Engineer: The target is the bacterial Phage-Barnase-EndoU-ColicinE5/D-RelE like nuclease 3 domain-containing protein.

Target sequence: MFKVKDPRGITVSLSRVCWNNHIIPEHPIMKHFHKEIKQTLEDPDCIFQSKISKTSHLYFRGHTHFKYGHFYLLVVVEIKVHHGYVKTSFPVYNLSKGGELLWKKD

Starting nanobody, numbered sequentially along its chain: QVQLVESGGGLVQPGRSLRLSCAASGYSGNILAMAWYRQAPGKQRELVASIIIDGFANYADSVKGRFTISRDNGKNTVYLQMNSLKPEDTAVYYCNVPEADYWGQGTQVTVSS

The predicted pose of the binder on its target:
């Protein structure tokens, strides 16, 4: 569906297969937040390494929505060398504790 | 190091119920999301139900009203209560943690007279 660069220069892609077969079925609310996935990858508030998988990076960005209030959008990215592939995305109300902090916006 | 163990599958008659369990171990912290998928012979793997850490759940249209996903906050265990089982529910059921692309070994559910 798209490719973007994150703030570290990593190219991250979201495939139509991931969108149609994983994100939307698992998290239908995300049909309204396609743009916010792109924003979160390009301009995250922070990126953590997953405690569960060392090759998974957790991108978080805060958003404000008139119906849902304040939330963070989580985008889970599998990193292969210098390319990332989106695995899933969904909103959360609290920053989840990842492992090592990899990047933070200043 | 994360391990997922599915259990609770079996052979049942149409109209009966089964409860599947997926226990996750081998890590620290809370899993952000878990999902049940199924794959019947000759078909693609499809989502059955999902649940996130906030407790929000979602279901495939084919199982809405019959299946319920739930989560034990204290044990990192996810359950799938399958009521009113039909022959078309026959499949191998897999538990998945998307954050780490971990899949369980699967548990067979067979609904047959």
């Amino acid at each position: 569906m798209f490719k973007v660069k994150d703030p570290r220069g990593i190219t991250v892609s979201l495939s139509r297969v991931c969108w149609n077969n994983h994100i939307i079925p698992e998290h239908p609310i995300m049909k309204h937040f396609h743009k916010e996935i792109k924003q979160t990858l390009e301009d995250p508030d922070c990126i953590f390494q997953s405690k569960i998988s060392k090759t998974s990076h957790l991108y978080f960005r805060g958003h404000t929505h008139f119906k849902y209030g304040h939330f963070y959008l989580l985008v889970v990215v599998e990193i292969k060398v210098h390319h990332g592939y989106v695995k899933t995305s969904f909103p959360v109300y609290n920053l989840s504790k990842g492992g090592e902090l990899l990047w933070k916006k200043d | 190091q994360v391990q997922l163990v599915e259990s609770g599958g079996g052979l049942v008659q149409p109209g009966r119920s089964l409860r599947l369990s997926c226990a996750a171990s081998g890590y620290s912290g809370n899993i952000l999301a878990m999902a049940w998928y199924r794959q019947a012979p000759g078909k693609q793997r499809e989502l059955v139900a999902s649940i996130i850490i906030d407790g929000f759940a979602n279901y495939a249209d084919s199982v809405k009203g019959r299946f319920t996903i739930s989560r034990d906050n204290g044990k990192n265990t996810v359950y799938l209560q399958m009521n009113s089982l039909k022959p078309e529910d026959t499949a191998v059921y897999y538990c998945n943690v998307p954050e780490a692309d971990y899949w369980g070994q699967g548990t067979q559910v067979t609904v047959s007279s």

Analyst: All structures and outcomes here are computed rather than measured, so experiments might show different effects on binding.

Engineer: What does I52T do in the binder's CDR2?

Analyst: It ranks higher and becomes the running best. Threonine keeps isoleucine's contact with target F90, and binder F56 now rests against target Y93. The smaller side chain may let the loop settle closer.

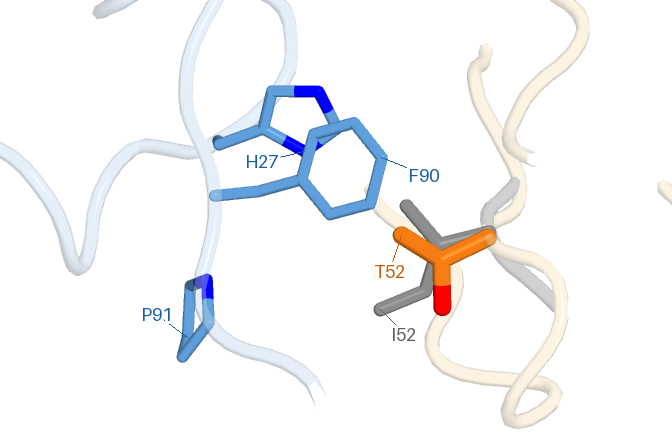
I52T near target H27, F90 and P91, with the old side chain gray, the new one orange and target residues blue. Only one of the repeated predictions is pictured each time, with dashes for its possible hydrogen bonds; the text goes by what most predictions agree on, which may be fewer bonds.

Engineer: And N30S, in CDR1?

Analyst: The mutant ranks about level, so N30 stays. Neither polar side chain makes steady contact with the target.

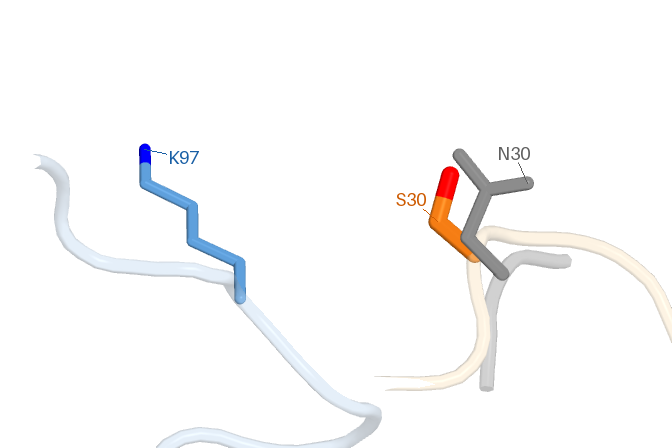
N30S with target K97.

Engineer: How does N58W fare in CDR2?

Analyst: It is a far poorer predicted binder. Asparagine hydrogen-bonds to the backbone of target P25 and lies against P28; tryptophan keeps only the P28 contact. Binder I31 and Y102 gain contact with target I52, but binder S50 stops packing against target E26, and binder D101 loses its salt bridge to target K87. The bulky ring probably shifts the fit.

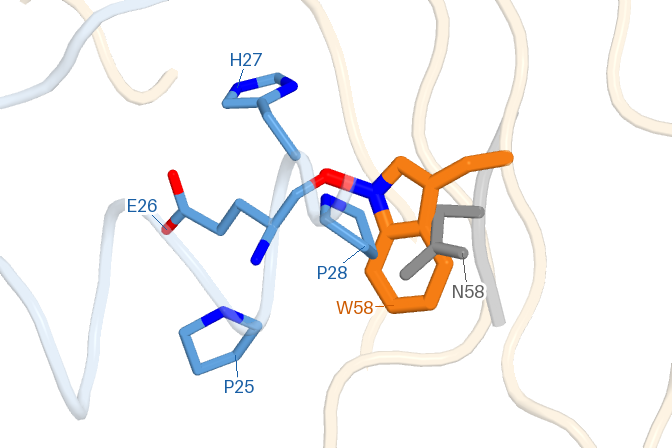
N58W beside target P25, E26, H27 and P28.

Engineer: What about E99Q, in CDR3?

Analyst: It ranks far lower, with no reliable placement on the target. Glutamate hydrogen-bonds to target S50, packs against target S50, I52 and L58, and bonds through its backbone to target S56. Glutamine is similar in shape, which suggests that the charged carboxylate matters.

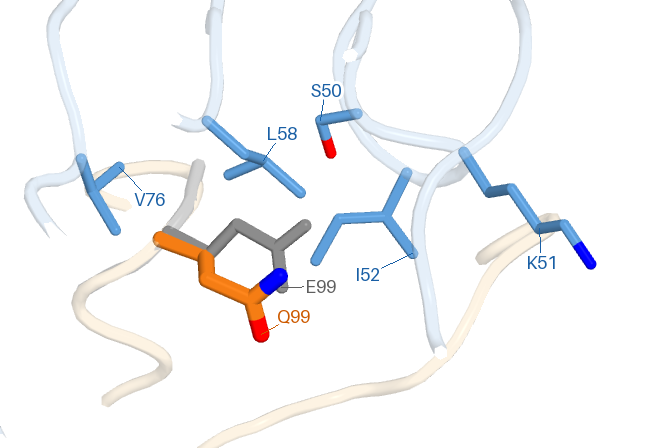
E99Q overlaid on the earlier pose, near target S50, I52, L58 and V76.

Engineer: Suppose CDR2 takes F56I.

Analyst: That mutant is far inferior by the score, and its binding position becomes uncertain. Phenylalanine lies against target Y93, a contact that a shorter, branched side chain may be unable to reproduce.

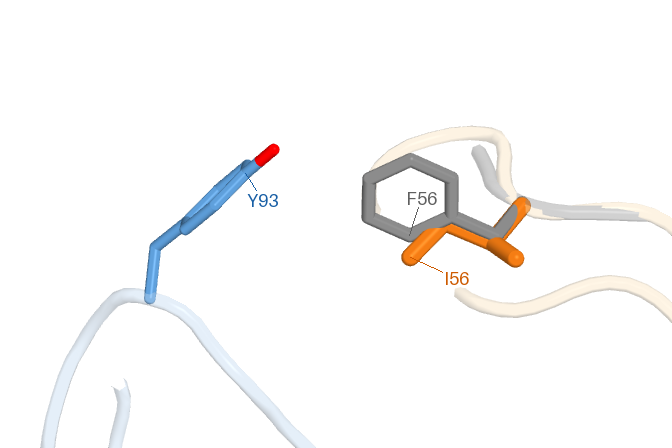
F56I overlaid on the earlier pose, with target Y93.

Engineer: What happens with A100P in CDR3?

Analyst: It ranks much lower and yields no trustworthy complex. Alanine sits against target I52. Proline constrains the backbone and adds bulk, either of which could disturb neighbouring binder E99.

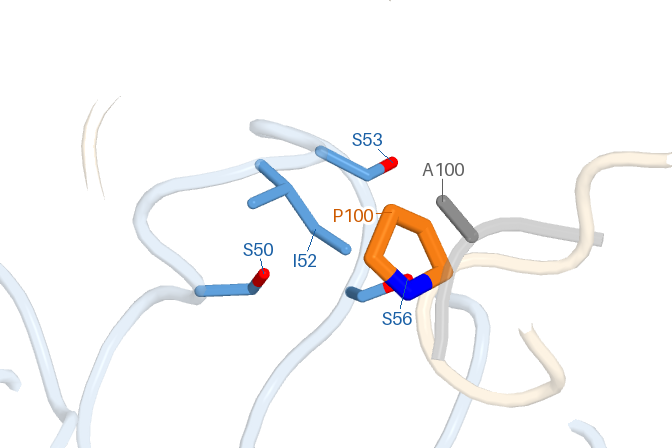
A100P overlaid on the earlier pose, near target S50, I52, S53 and S56.

Engineer: And A100L?

Analyst: This too is a much poorer predicted binder, without a dependable pose. Leucine lacks proline's backbone constraint, so the simplest shared explanation is too little room beside target I52.

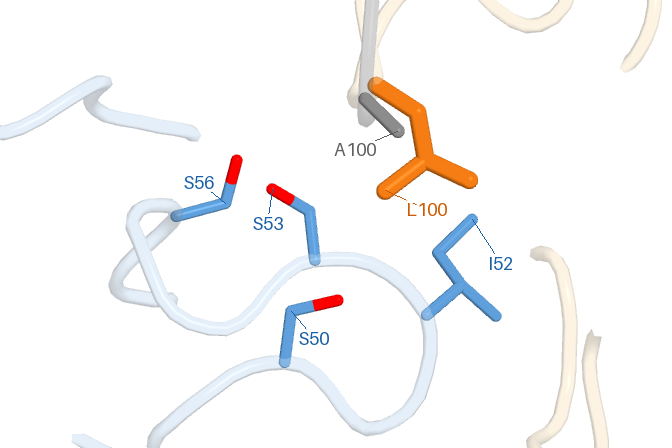
A100L overlaid on the earlier pose, near target S50, I52, S53 and S56.

Engineer: How about D54R, in CDR2?

Analyst: It ranks far lower, and no convincing arrangement emerges. Aspartate touches target Y93 and hydrogen-bonds to its backbone. Arginine is longer, oppositely charged and presumably unable to accept that bond.

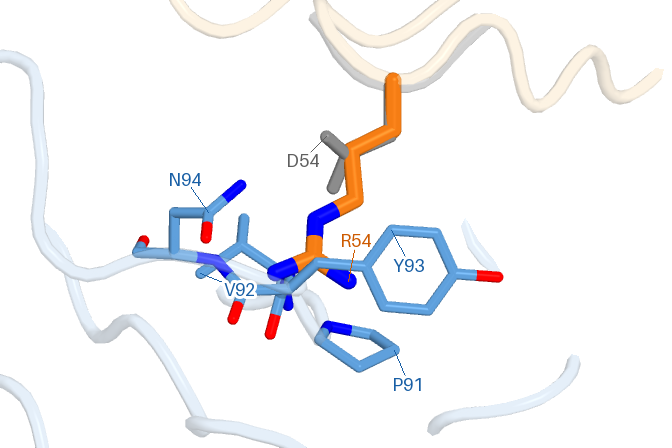
D54R overlaid on the earlier pose, near target P91, V92, Y93 and N94.

Engineer: What comes of Y27G in CDR1?

Analyst: The mutant is superior by the score, and G27 joins T52 in the running best. Tyrosine leans on target K51 and I52, whereas glycine makes no lasting contact. Losing those contacts doesn't explain the gain, though a more flexible loop might.

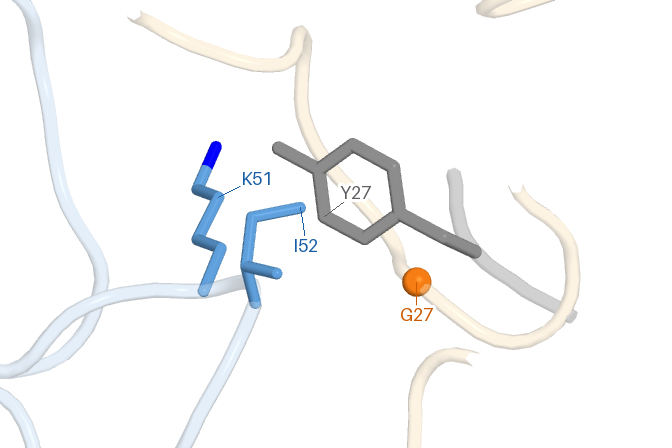
Y27G beside target K51 and I52.

Engineer: With G27 in place, what does N30S do?

Analyst: The ranking is essentially unchanged, and N30 remains. Asparagine only grazes target I52 and serine has no steady partner, so little seems to be at stake.

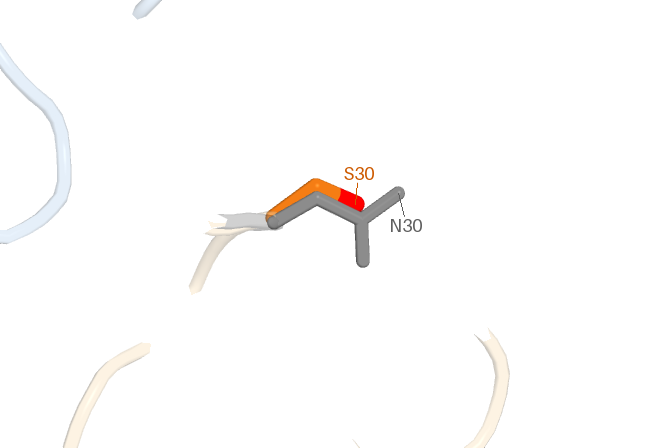
N30S, with no target residue near enough to draw.

Engineer: Next is S50R, in the binder's CDR2.

Analyst: It is a far poorer predicted binder, with no reliable pose. Serine nestles against target E26 and hydrogen-bonds to its backbone. Arginine complements that glutamate's charge, but probably cannot fit the space serine occupies.

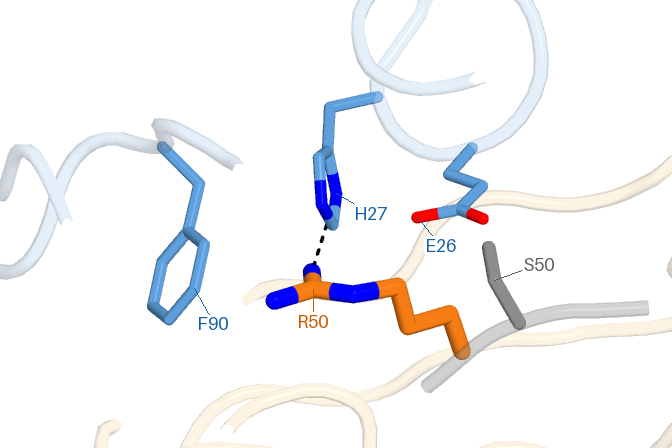
Binder S50R near target E26, H27 and F90.

Engineer: How does N58W do on this running best?

Analyst: Again it ranks far lower. Tryptophan still touches target P28 but gives up the hydrogen bond to the backbone of target P25. That loss recurs in both backgrounds, making it a likely cause.

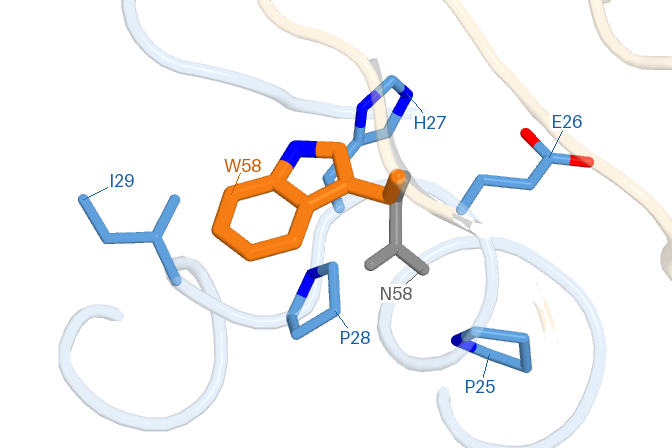
N58W beside target P25, E26, P28 and I29.

Engineer: And Y102S, at the end of CDR3?

Analyst: This mutant is a better predicted binder and takes over as the running best. Neither residue has a steady target contact in this background, so the benefit looks indirect. Binder S28 gains a hydrogen bond to the backbone of target K51, binder L32 reaches target F90, and the backbone of binder E99 bonds to target K87. Removing the ring may let the loops seat better.

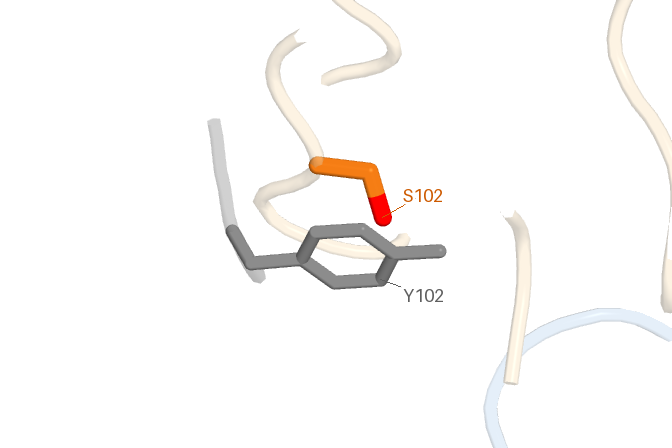
Y102S, with no target residue close enough to show.

Engineer: What does D54I give?

Analyst: It is far inferior by the score. Isoleucine still touches target Y93 but cannot hydrogen-bond to its backbone, and binder E99 loses its backbone bond to target K87. Nonpolar contact alone appears insufficient here.

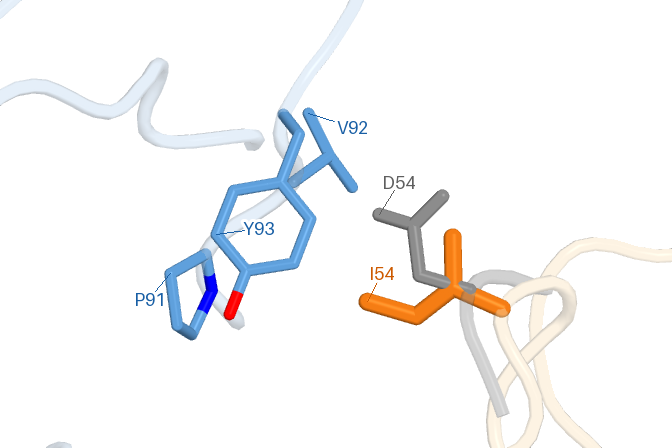
D54I near target P91, V92 and Y93.

Engineer: And D54Y?

Analyst: It ranks lower, by a smaller margin. Tyrosine covers target V92 and Y93, and binder Y37 gains a hydrogen bond to target H22. However, the bond to the Y93 backbone goes, as does the packing of binder L32 on target L74 and F90 and of binder Y37 on target E26. All three replacements suggest that aspartate's short hydrogen-bond acceptor is hard to substitute.

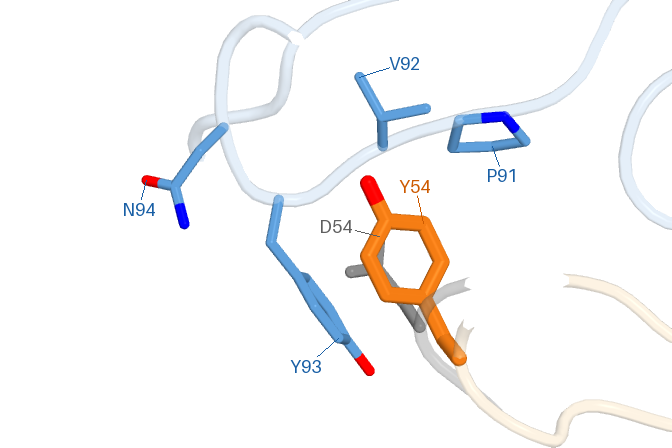
D54Y near target P91, V92, Y93 and N94.

Engineer: What about S28T, in CDR1?

Analyst: It ranks about the same, so S28 is kept. Serine hydrogen-bonds to the backbone of target K51, while threonine just brushes that residue. The bond apparently contributes little.

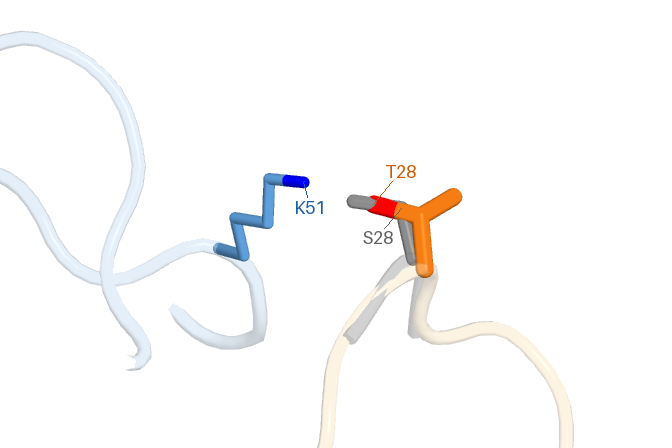
S28T with target K51.

Engineer: How does P98R fare in CDR3?

Analyst: It ranks higher and becomes the running best. Proline contacts only target T88. Arginine keeps that contact, packs against and hydrogen-bonds to target H22, and forms a salt bridge with target E26. Its length and positive charge seem to suit this position, which has room to reach the acidic side chain.

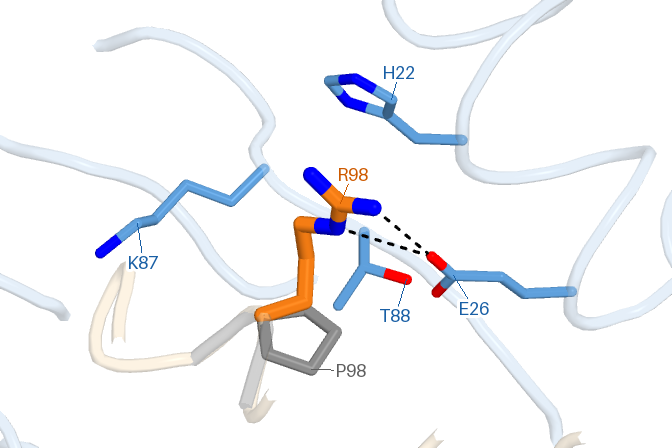
P98R among target H22, E26, K87 and T88.

Engineer: Which design is best overall?

Analyst: The one carrying I52T, Y27G, Y102S and P98R. It ranks far higher than the start, and its interface is predicted with confidence.

Final sequence: QVQLVESGGGLVQPGRSLRLSCAASGGSGNILAMAWYRQAPGKQRELVASITIDGFANYADSVKGRFTISRDNGKNTVYLQMNSLKPEDTAVYYCNVREADSWGQGTQVTVSS

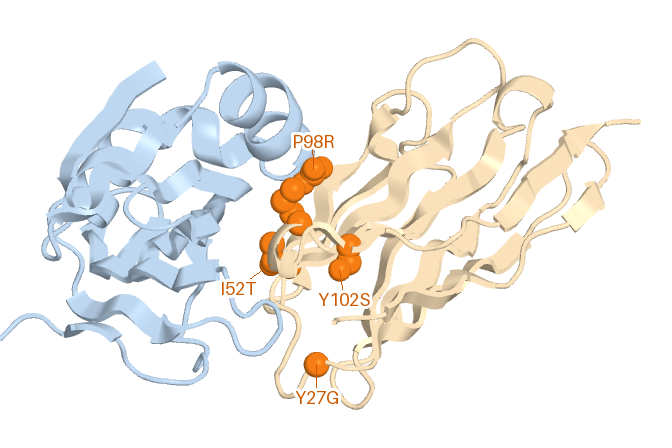
The whole final complex, with the target pale blue, the binder pale orange and side chains that differ from the start as orange spheres.

Engineer: So what does this target want from a binder?

Analyst: The predictions favor short polar side chains that reach its backbone: binder S50 to target E26, binder N58 to target P25, and binder D54 to target Y93. In CDR3 they favor arginine at 98 for target H22 and E26, glutamate at 99 for target S50, and a small alanine at 100 against target I52.

Binder T52, L32 and A33 cover target F90, while binder Y37 and L47 meet target E26 and binder D101 pairs with target K87. Of these, only 52 is varied, with threonine preferred to isoleucine. Binder F56 seems worth keeping, although its contact with target Y93 is not evident in the final model. Glycine at binder 27 and serine at 102 are favored over tyrosine, while 28 and 30 tolerate conservative changes.

The predictions argue against bulk at binder 50, 58 and 100, proline at 100, isoleucine at 56, neutralizing E99, and trading the hydrogen bond of D54 for nonpolar contact.